Engineer: Which surface of the target, a cold shock family protein from Pseudomonadota, does this nanobody cover? The sequences are numbered sequentially along each chain, without an antibody scheme.

Target: MTLGQSASHDYESPLRAAERQGRMAMPNGTVKWFNTTKGYGFIAPEGGGKDVFVHISAVEQAGLTGLSDDQKVTFDLIEGRDGRQMAGNLKPE

Starting nanobody: QVQLQESGGGLVQAGESLRLSCAASGGTSSIIFMGWFRQAPGKEREFVASILVDLGVTYAMDFVKGRFTISRDNSKNTLYLQMNSLKPEDTAVYYCAALVLRPGSSGAEEQLYWGQGTQVTVSS

The two are predicted to dock like this:
């Protein structure tokens, strides 16, 4: 059993706003930390760059109850207003 | 600095409803999500529900799903928590929170701001 690989294979990205804004590239990353008590965490993208915010809703939509430190994932990179980035369509590797 | 002001708490009977409000001011364009937390006597503060500001995506913990609904008035930077079917176990100080992430910065530079809290007491 692995955390998180439950229902999302080949499924269209679940974040409604991401669909309206178009798809982003799907980088790989490693979970830096995720805190279920706070409802968010950060993913370090493979190859460097800024850590990417991940909200608990994206984790739930991936069929996961949380993320572990150092867990490998793939995700859509979604940009909001003012250039802020966040993760969507999360999949464990 | 983001400032948060909660209102709407009070004393109610089990089964009744309350609506909490949280008005946000100061630096509000940098808020990435807002949420509600609660702290019952003798317990740690716990996450209840949140909303992503730009995307409007909501999340609520299982212990309140179906009873509490989070929403936000984007034009007023005001967060709401509609609490229905209240139980004595919901008695707590409820805190509004806002997460600021500077535009273009890494997530390591996030800051979580808190309101002063509003008491909700549910008697049986």
């Amino acid at each position: 059993m692995t955390l998180g690989q439950s229902a999302s294979h080949d499924y269209e990205s679940p974040l409604r706003a991401a669909e309206r804004q178009g798809r982003m590239a799907m980088p790989n990353g490693t979970v830096k930390w995720f805190n279920t008590t706070k409802g968010y965490g950060f993913i370090a993208p493979e190859g460097g760059g800024k850590d990417v915010f991940v909200h608990i809703s994206a984790v739930e939509q991936a069929g996961l109850t949380g993320l572990s430190d150092d867990q490998k994932v793939t995700f859509d990179l979604i940009e909001g207003r003012d250039g802020r980035q966040m993760a969507g369509n999360l999949k464990p590797e | 600095q983001v400032q948060l002001q909660e209102s709407g708490g009070g004393l109610v009977q089990a089964g009744e409803s309350l609506r909490l409000s949280c008005a946000a001011s100061g630096g509000t364009s940098s808020i990435i999500f807002m949420g509600w937390f609660r702290q019952a006597p003798g317990k740690e503060r716990e996450f209840v529900a949140s909303i992503l500001v730009d995307l409007g995506v909501t999340y609520a913990m299982d212990f309140v799903k179906g009873r509490f609904t989070i929403s936000r008035d984007n034009s007023k930077n005001t967060l709401y928590l509609q609490m229905n079917s209240l139980k004595p176990e919901d008695t707590a100080v409820y805190y509004c929170a806002a997460l600021v992430l500077r535009p273009g910065s890494s997530g390591a530079e996030e800051q979580l701001y808190w309101g002063q809290g509003t008491q909700v007491t549910v008697s049986s």

Analyst: It covers a face of strands bearing the aromatic residues Y40, F42, F53 and H55. Around them lie a loop with T37 and K38, a helical stretch from I56 to E60, and R81, R84 and M86. However plausible they look, all structures and binding effects here are computed, not measured.

Engineer: What does the first trial, with nanobody changes Y59->V and R102->Q, do?

Analyst: It is predicted to weaken binding, so the starting design remains the current lead. Y59 in CDR2 lies against the target's I56, S57 and E60, while R102 in CDR3 has no stable partner. Losing the ring is the likelier cause, but the variant has no reliable pose and the changes are not separated.

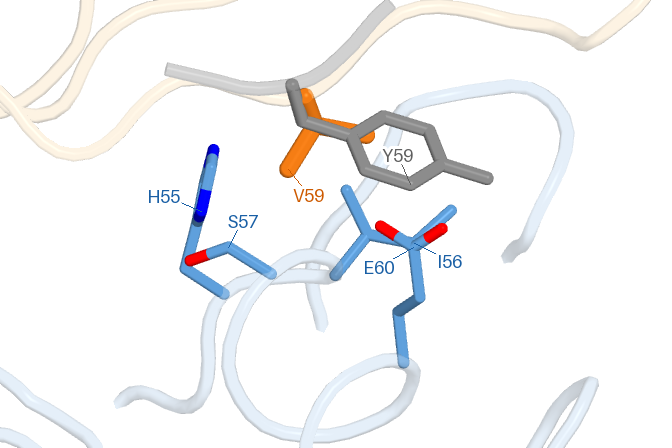
Y59->V laid onto the earlier pose near target I56, S57 and E60, with the old side chain gray, the new one orange and target residues blue. In every panel, a dashed line is a polar contact in that particular model; the text follows the consensus of the predictions, so the two can differ.

Engineer: What about S29->K and S30->D in CDR1, with L52->I in CDR2?

Analyst: This is a better predicted binder and becomes the current lead. A backbone hydrogen bond to the target's R84 appears at position 29 and disappears at 30. I52 keeps leucine's contacts with target H55 and M86 but gives up F53. Elsewhere, nanobody F33 reaches H55 and G107 makes a backbone hydrogen bond to target D51. No single change can take the credit.

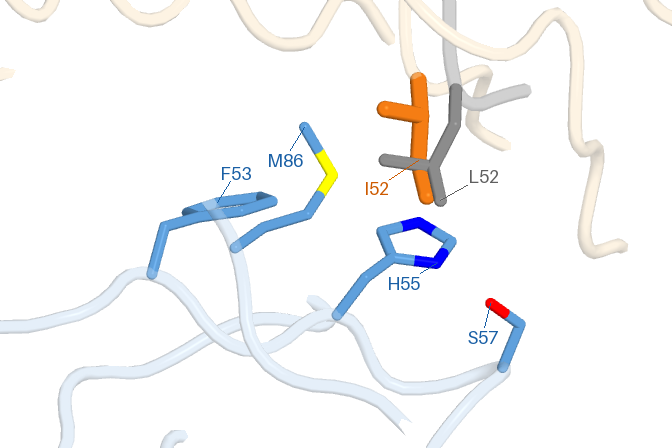
L52->I beside target F53, H55 and M86.

Engineer: And G107->L in CDR3?

Analyst: It is predicted to be neutral and is not kept. The leucine rests against the target's K32, W33, F42 and D51, but glycine's backbone hydrogen bond to D51 is gone. The gain and loss may cancel.

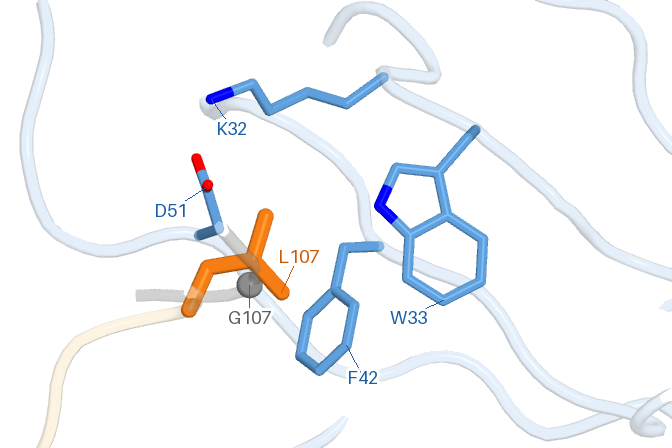
G107->L among target K32, W33, F42 and D51.

Engineer: How does S50->H in CDR2 fare?

Analyst: It scores far below the current lead. Serine hydrogen-bonds to the target's H55, whereas the histidine variant cannot be placed with confidence. A ring may be too large for the space that the small hydroxyl side chain occupies.

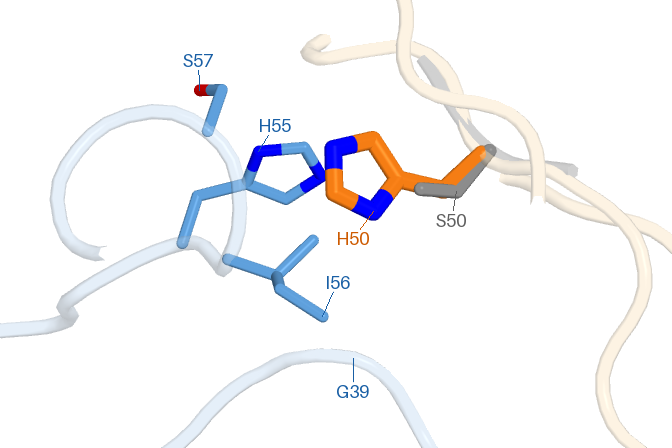
S50->H laid onto the earlier pose near target G39, H55 and I56.

Engineer: Suppose V57->Y in CDR2 comes with G107->L and E110->Q in CDR3?

Analyst: That is predicted to be strongly deleterious, and no dependable pose emerges. In the current lead, V57 only grazes the target's S57, and E110 hydrogen-bonds to target Y40. Since G107->L alone is neutral, suspicion falls on the added bulk at 57, the lost charge at 110, or the combination.

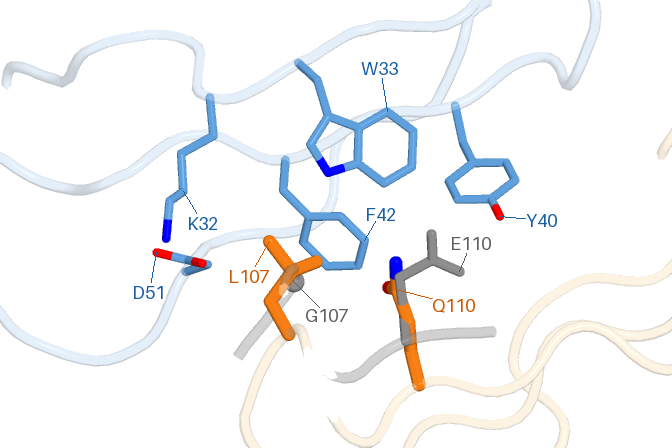
G107->L and E110->Q with target W33, Y40, F42 and D51.

Engineer: What happens with L112->A in CDR3?

Analyst: Predicted binding weakens sharply. L112 lies against the target's K38 and Y40, and with alanine the pose becomes uncertain. Leucine probably covers the lysine's hydrocarbon stem and the tyrosine ring, which a methyl group is too short to do.

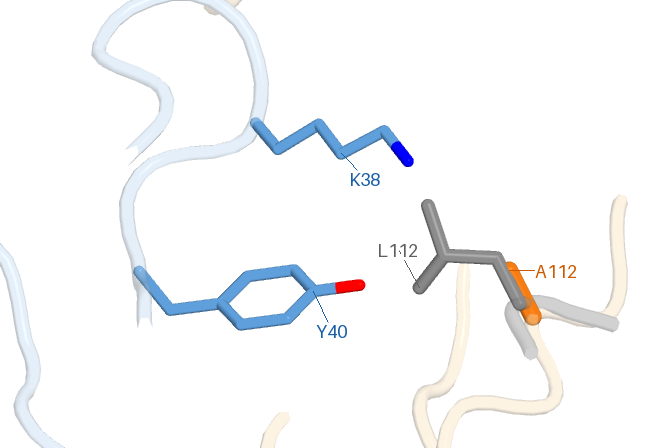
L112->A next to target K38 and Y40.

Engineer: What does L99->I in CDR3 do?

Analyst: It gives a much poorer predicted binder, with no trustworthy pose. L99 sits against the target's Y40 and F53. Isoleucine is equally large and similarly hydrophobic but branches nearer the backbone, so shape seems to matter against these rings.

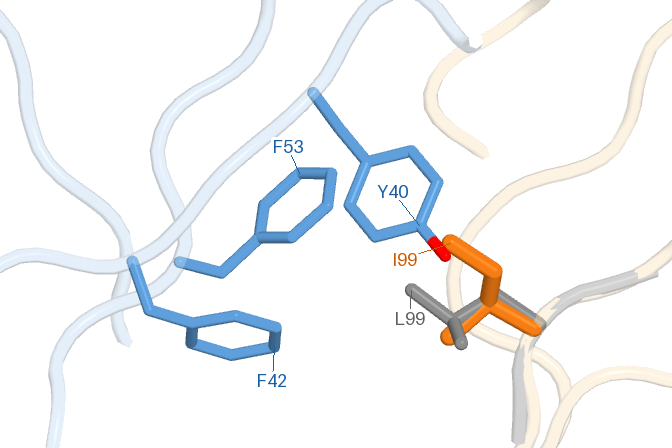
L99->I laid onto the earlier pose by target Y40, F42 and F53.

Engineer: How about D54->Y in CDR2, with G104->D and E110->Y in CDR3?

Analyst: Together they score far below the current lead. D54 has a salt bridge with the target's R84 and hydrogen bonds to R81 and D82, E110 bonds to target Y40, and G104 just brushes target K50. Tyrosine cannot replace a salt bridge, but without a reliable pose the cause stays open.

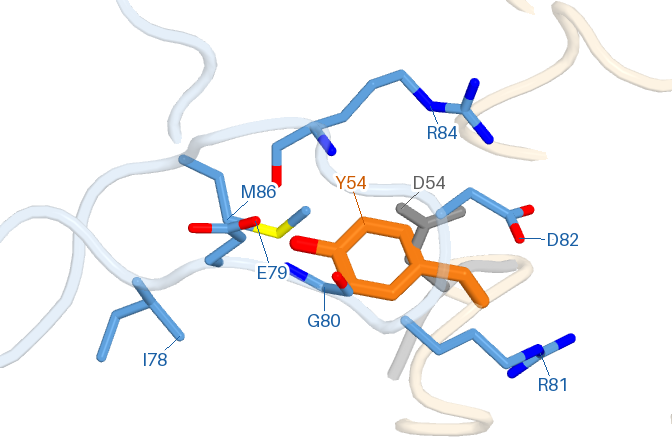
D54->Y laid onto the earlier pose near target R81, D82 and R84.

Engineer: And Q111->P in CDR3?

Analyst: It is predicted to be strongly beneficial, and the variant becomes the current lead. Neither residue makes a lasting contact with the target, but the loop's other contacts change. Nanobody L99 and A108 now meet target F42, and A108 gains a backbone hydrogen bond to target W33. Meanwhile L101 leaves F42 and G107 loses its bond to D51. Proline restricts the backbone, so it may hold CDR3 in a shape that suits the aromatic face.

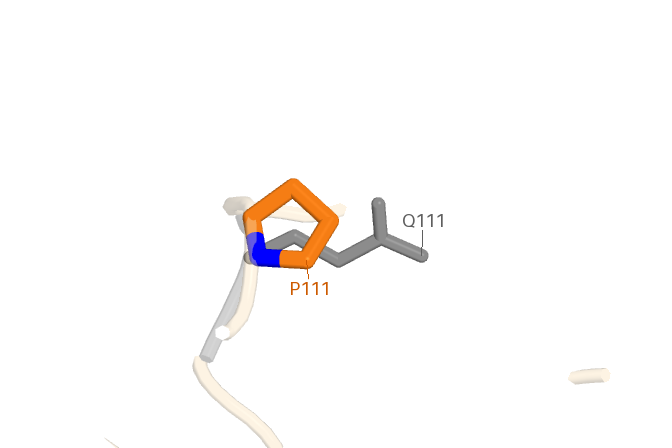
Q111->P, with no target residue close enough to be drawn.

Engineer: What comes of L99->M?

Analyst: It is predicted to weaken binding greatly. Methionine keeps the target's Y40 and F53 but misses F42, and the nanobody's V53 and D54 lose backbone hydrogen bonds to target R81. An unbranched, flexible chain apparently fills this site less well than leucine.

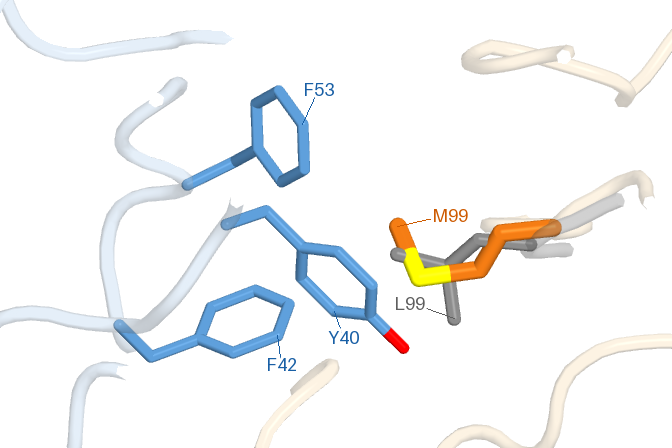
L99->M against target Y40, F42 and F53.

Engineer: What about L55->N in CDR2 with S106->N in CDR3?

Analyst: The pair scores above the current lead and is carried forward. N55 gives up leucine's contact with target I78 and only skims M86, while N106, like serine, hardly meets the target. Nanobody D54, however, now hydrogen-bonds to the backbone of target R81 and no longer sits by the like-charged D82. Relief of that repulsion may explain the gain, though neither change is isolated.

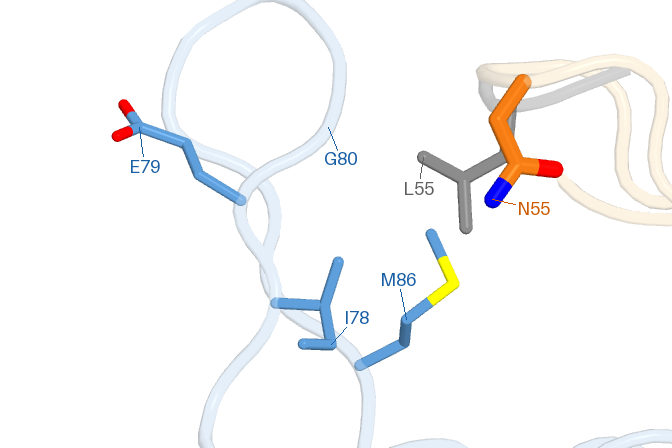
L55->N near target I78, G80 and M86.

Engineer: How does L99->I fare on this new lead?

Analyst: Again it is a much poorer predicted binder. Leucine touches the target's Y40, F42 and F53, but isoleucine retains only Y40. A new salt bridge between nanobody D54 and target R81 does not compensate. As with methionine, hydrophobicity without leucine's shape appears insufficient.

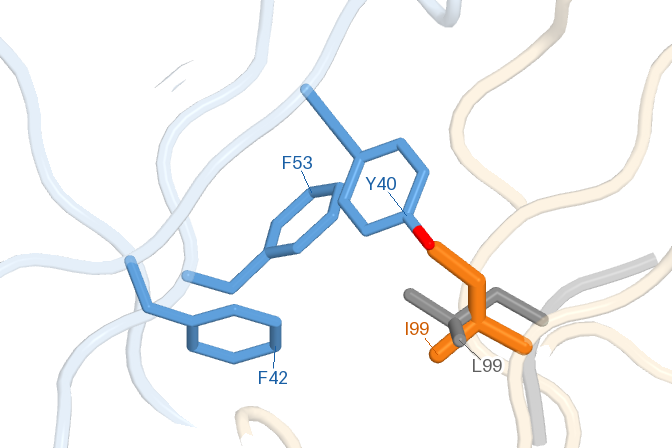
L99->I beside target Y40, F42 and F53.

Engineer: What if I32->G and F33->I in CDR1 accompany D54->K?

Analyst: The set is predicted to be highly deleterious and yields no credible pose. I32 contacts the target's F53 and R84, and F33 contacts its Y40, F53 and H55, so both changes remove hydrophobic cover. Lysine at 54 also puts a positive charge where aspartate pairs with R84. Any of these could be responsible.

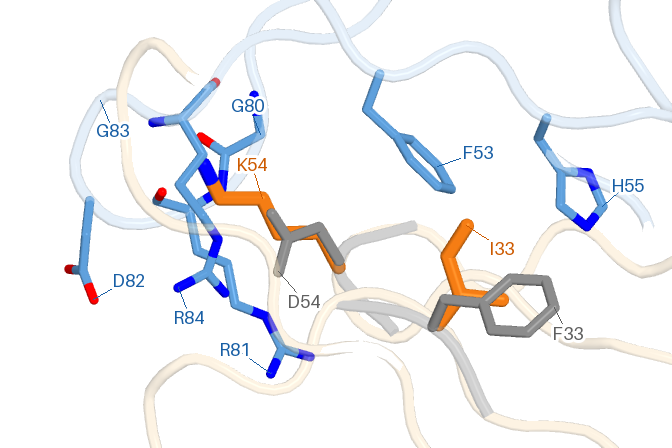
F33->I and D54->K laid onto the earlier pose near target F53, H55, R81 and R84.

Engineer: And I52->K by itself?

Analyst: It falls far below the current lead in score, and its placement is uncertain. I52 nestles against the target's H55 and M86, a spot that leucine also occupies in the starting design. Lysine would probably bury a charge there without a partner.

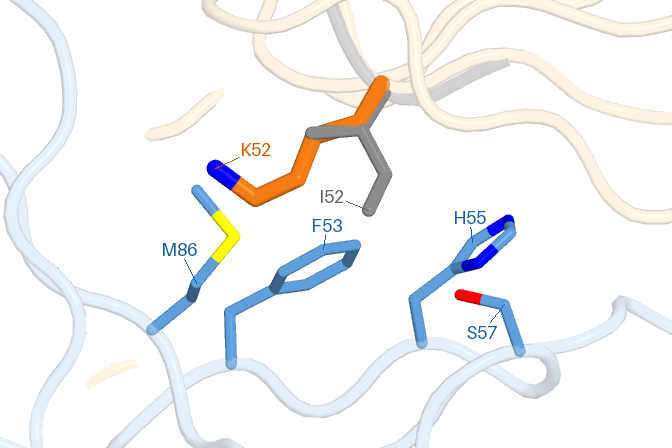
I52->K laid onto the earlier pose by target F53, H55 and M86.

Engineer: What do F33->W, V57->Y and Y59->I do together?

Analyst: They are predicted to weaken binding severely. The pose shifts, with nanobody W33 keeping target Y40 but trading F53 and H55 for K38. Y57 reaches the target's H55, I56 and S57 and hydrogen-bonds to E60, while I59 holds only I56. Nanobody S50 loses its bond to H55, and I52 leaves M86. The new contacts seem to come at the expense of the central fit.

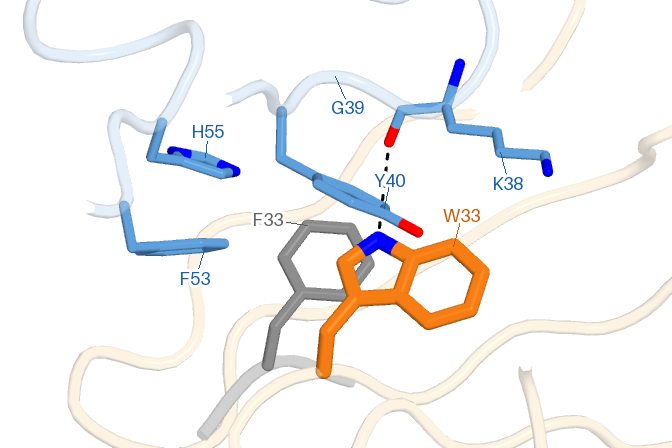
F33->W with target K38, Y40, F53 and H55.

Engineer: How about S50->K with Y59->F?

Analyst: That is a far poorer predicted binder, lacking a convincing pose. Phenylalanine keeps a ring to set against the target's I56 and E60, dropping only the hydroxyl, whereas lysine replaces the small serine bonded to target H55. The histidine result makes crowding at 50 plausible, but Y59->F is not cleared.

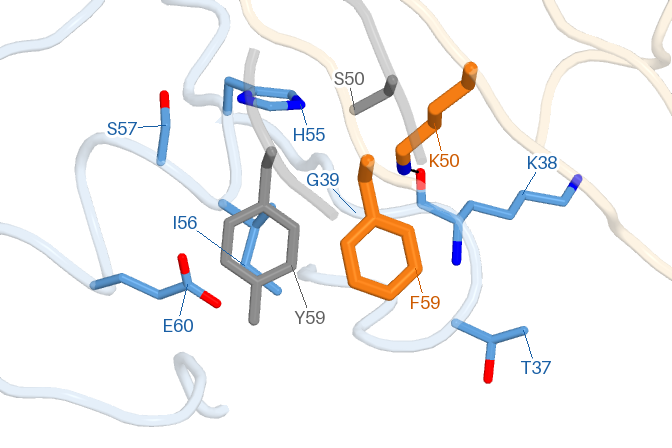
Y59->F and S50->K near target K38, H55, I56 and E60.

Engineer: And I52->F with A108->P?

Analyst: The pair is predicted to be very deleterious, with no settled pose. A108 touches the target's K32, F42 and D51 and makes a backbone hydrogen bond to W33. Proline lacks an amide hydrogen and could disrupt that arrangement, while phenylalanine at 52 could crowd target H55 and M86. Their effects cannot be told apart.

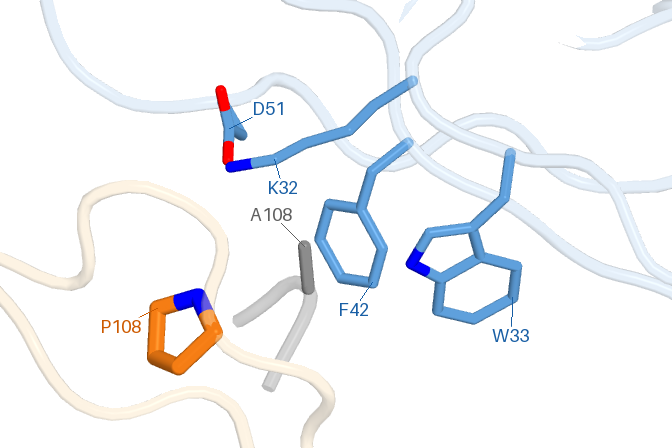
A108->P laid onto the earlier pose among target K32, W33, F42 and D51.

Engineer: What does S50->L do?

Analyst: It scores far below the current lead, and the pose is again unreliable. Leucine's side chain cannot hydrogen-bond to the target's H55. Histidine, lysine and leucine differ in chemistry but are all larger than serine, which suggests that room is limited here.

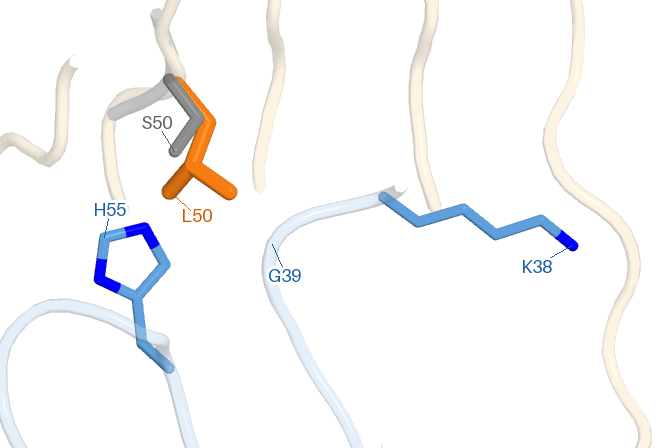
S50->L laid onto the earlier pose near target K38, G39 and H55.

Engineer: What about D54->P?

Analyst: It is predicted to weaken binding and is not kept. Proline makes a backbone-to-backbone hydrogen bond with the target's R81 and touches D82, R84 and M86, but the salt bridge to R84 is gone. Nanobody D62 also ends up near the like-charged target E60. The lost charge pair is a likely contributor.

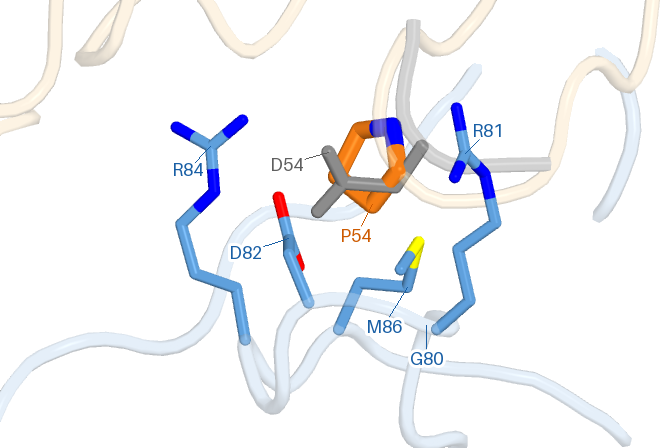
D54->P beside target R81, D82, R84 and M86.

Engineer: Which design is best overall?

Analyst: The one carrying S29->K, S30->D, L52->I, L55->N, S106->N and Q111->P. It is a far better predicted binder than the start, with a confidently modelled interface.

Final nanobody: QVQLQESGGGLVQAGESLRLSCAASGGTKDIIFMGWFRQAPGKEREFVASIIVDNGVTYAMDFVKGRFTISRDNSKNTLYLQMNSLKPEDTAVYYCAALVLRPGSNGAEEPLYWGQGTQVTVSS

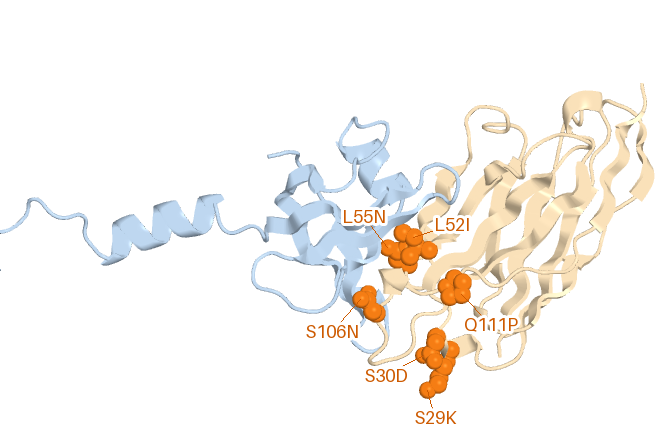
The final complex, with the target pale blue, the nanobody pale orange and the side chains that differ from the start as orange spheres.

Engineer: So what does this target want from a binder?

Analyst: The predictions favor closely fitted hydrophobic cover for its aromatic face. On the nanobody, that means leucine at 99 against target Y40, F42 and F53, leucine at 112 against K38 and Y40, and an aliphatic residue at 52 against H55 and M86. They favor a small serine at 50 bonded to H55, an aspartate at 54 paired with R84, and proline at 111, which seems to help by shaping CDR3.

Nanobody I32, F33, Y59 and A108 also carry the modelled interface, though they are only changed alongside other residues. Framework F37 and F47 cover the target's K38 loop, and K65 pairs with its E60, all untested.

The predictions argue against bulk at 50, a positive charge at 52, losing the acid at 54, trimming 112, and even conservative swaps at 99. They also give no reason to add contacts at the cost of existing hydrogen bonds or the fit over the target's aromatic rings.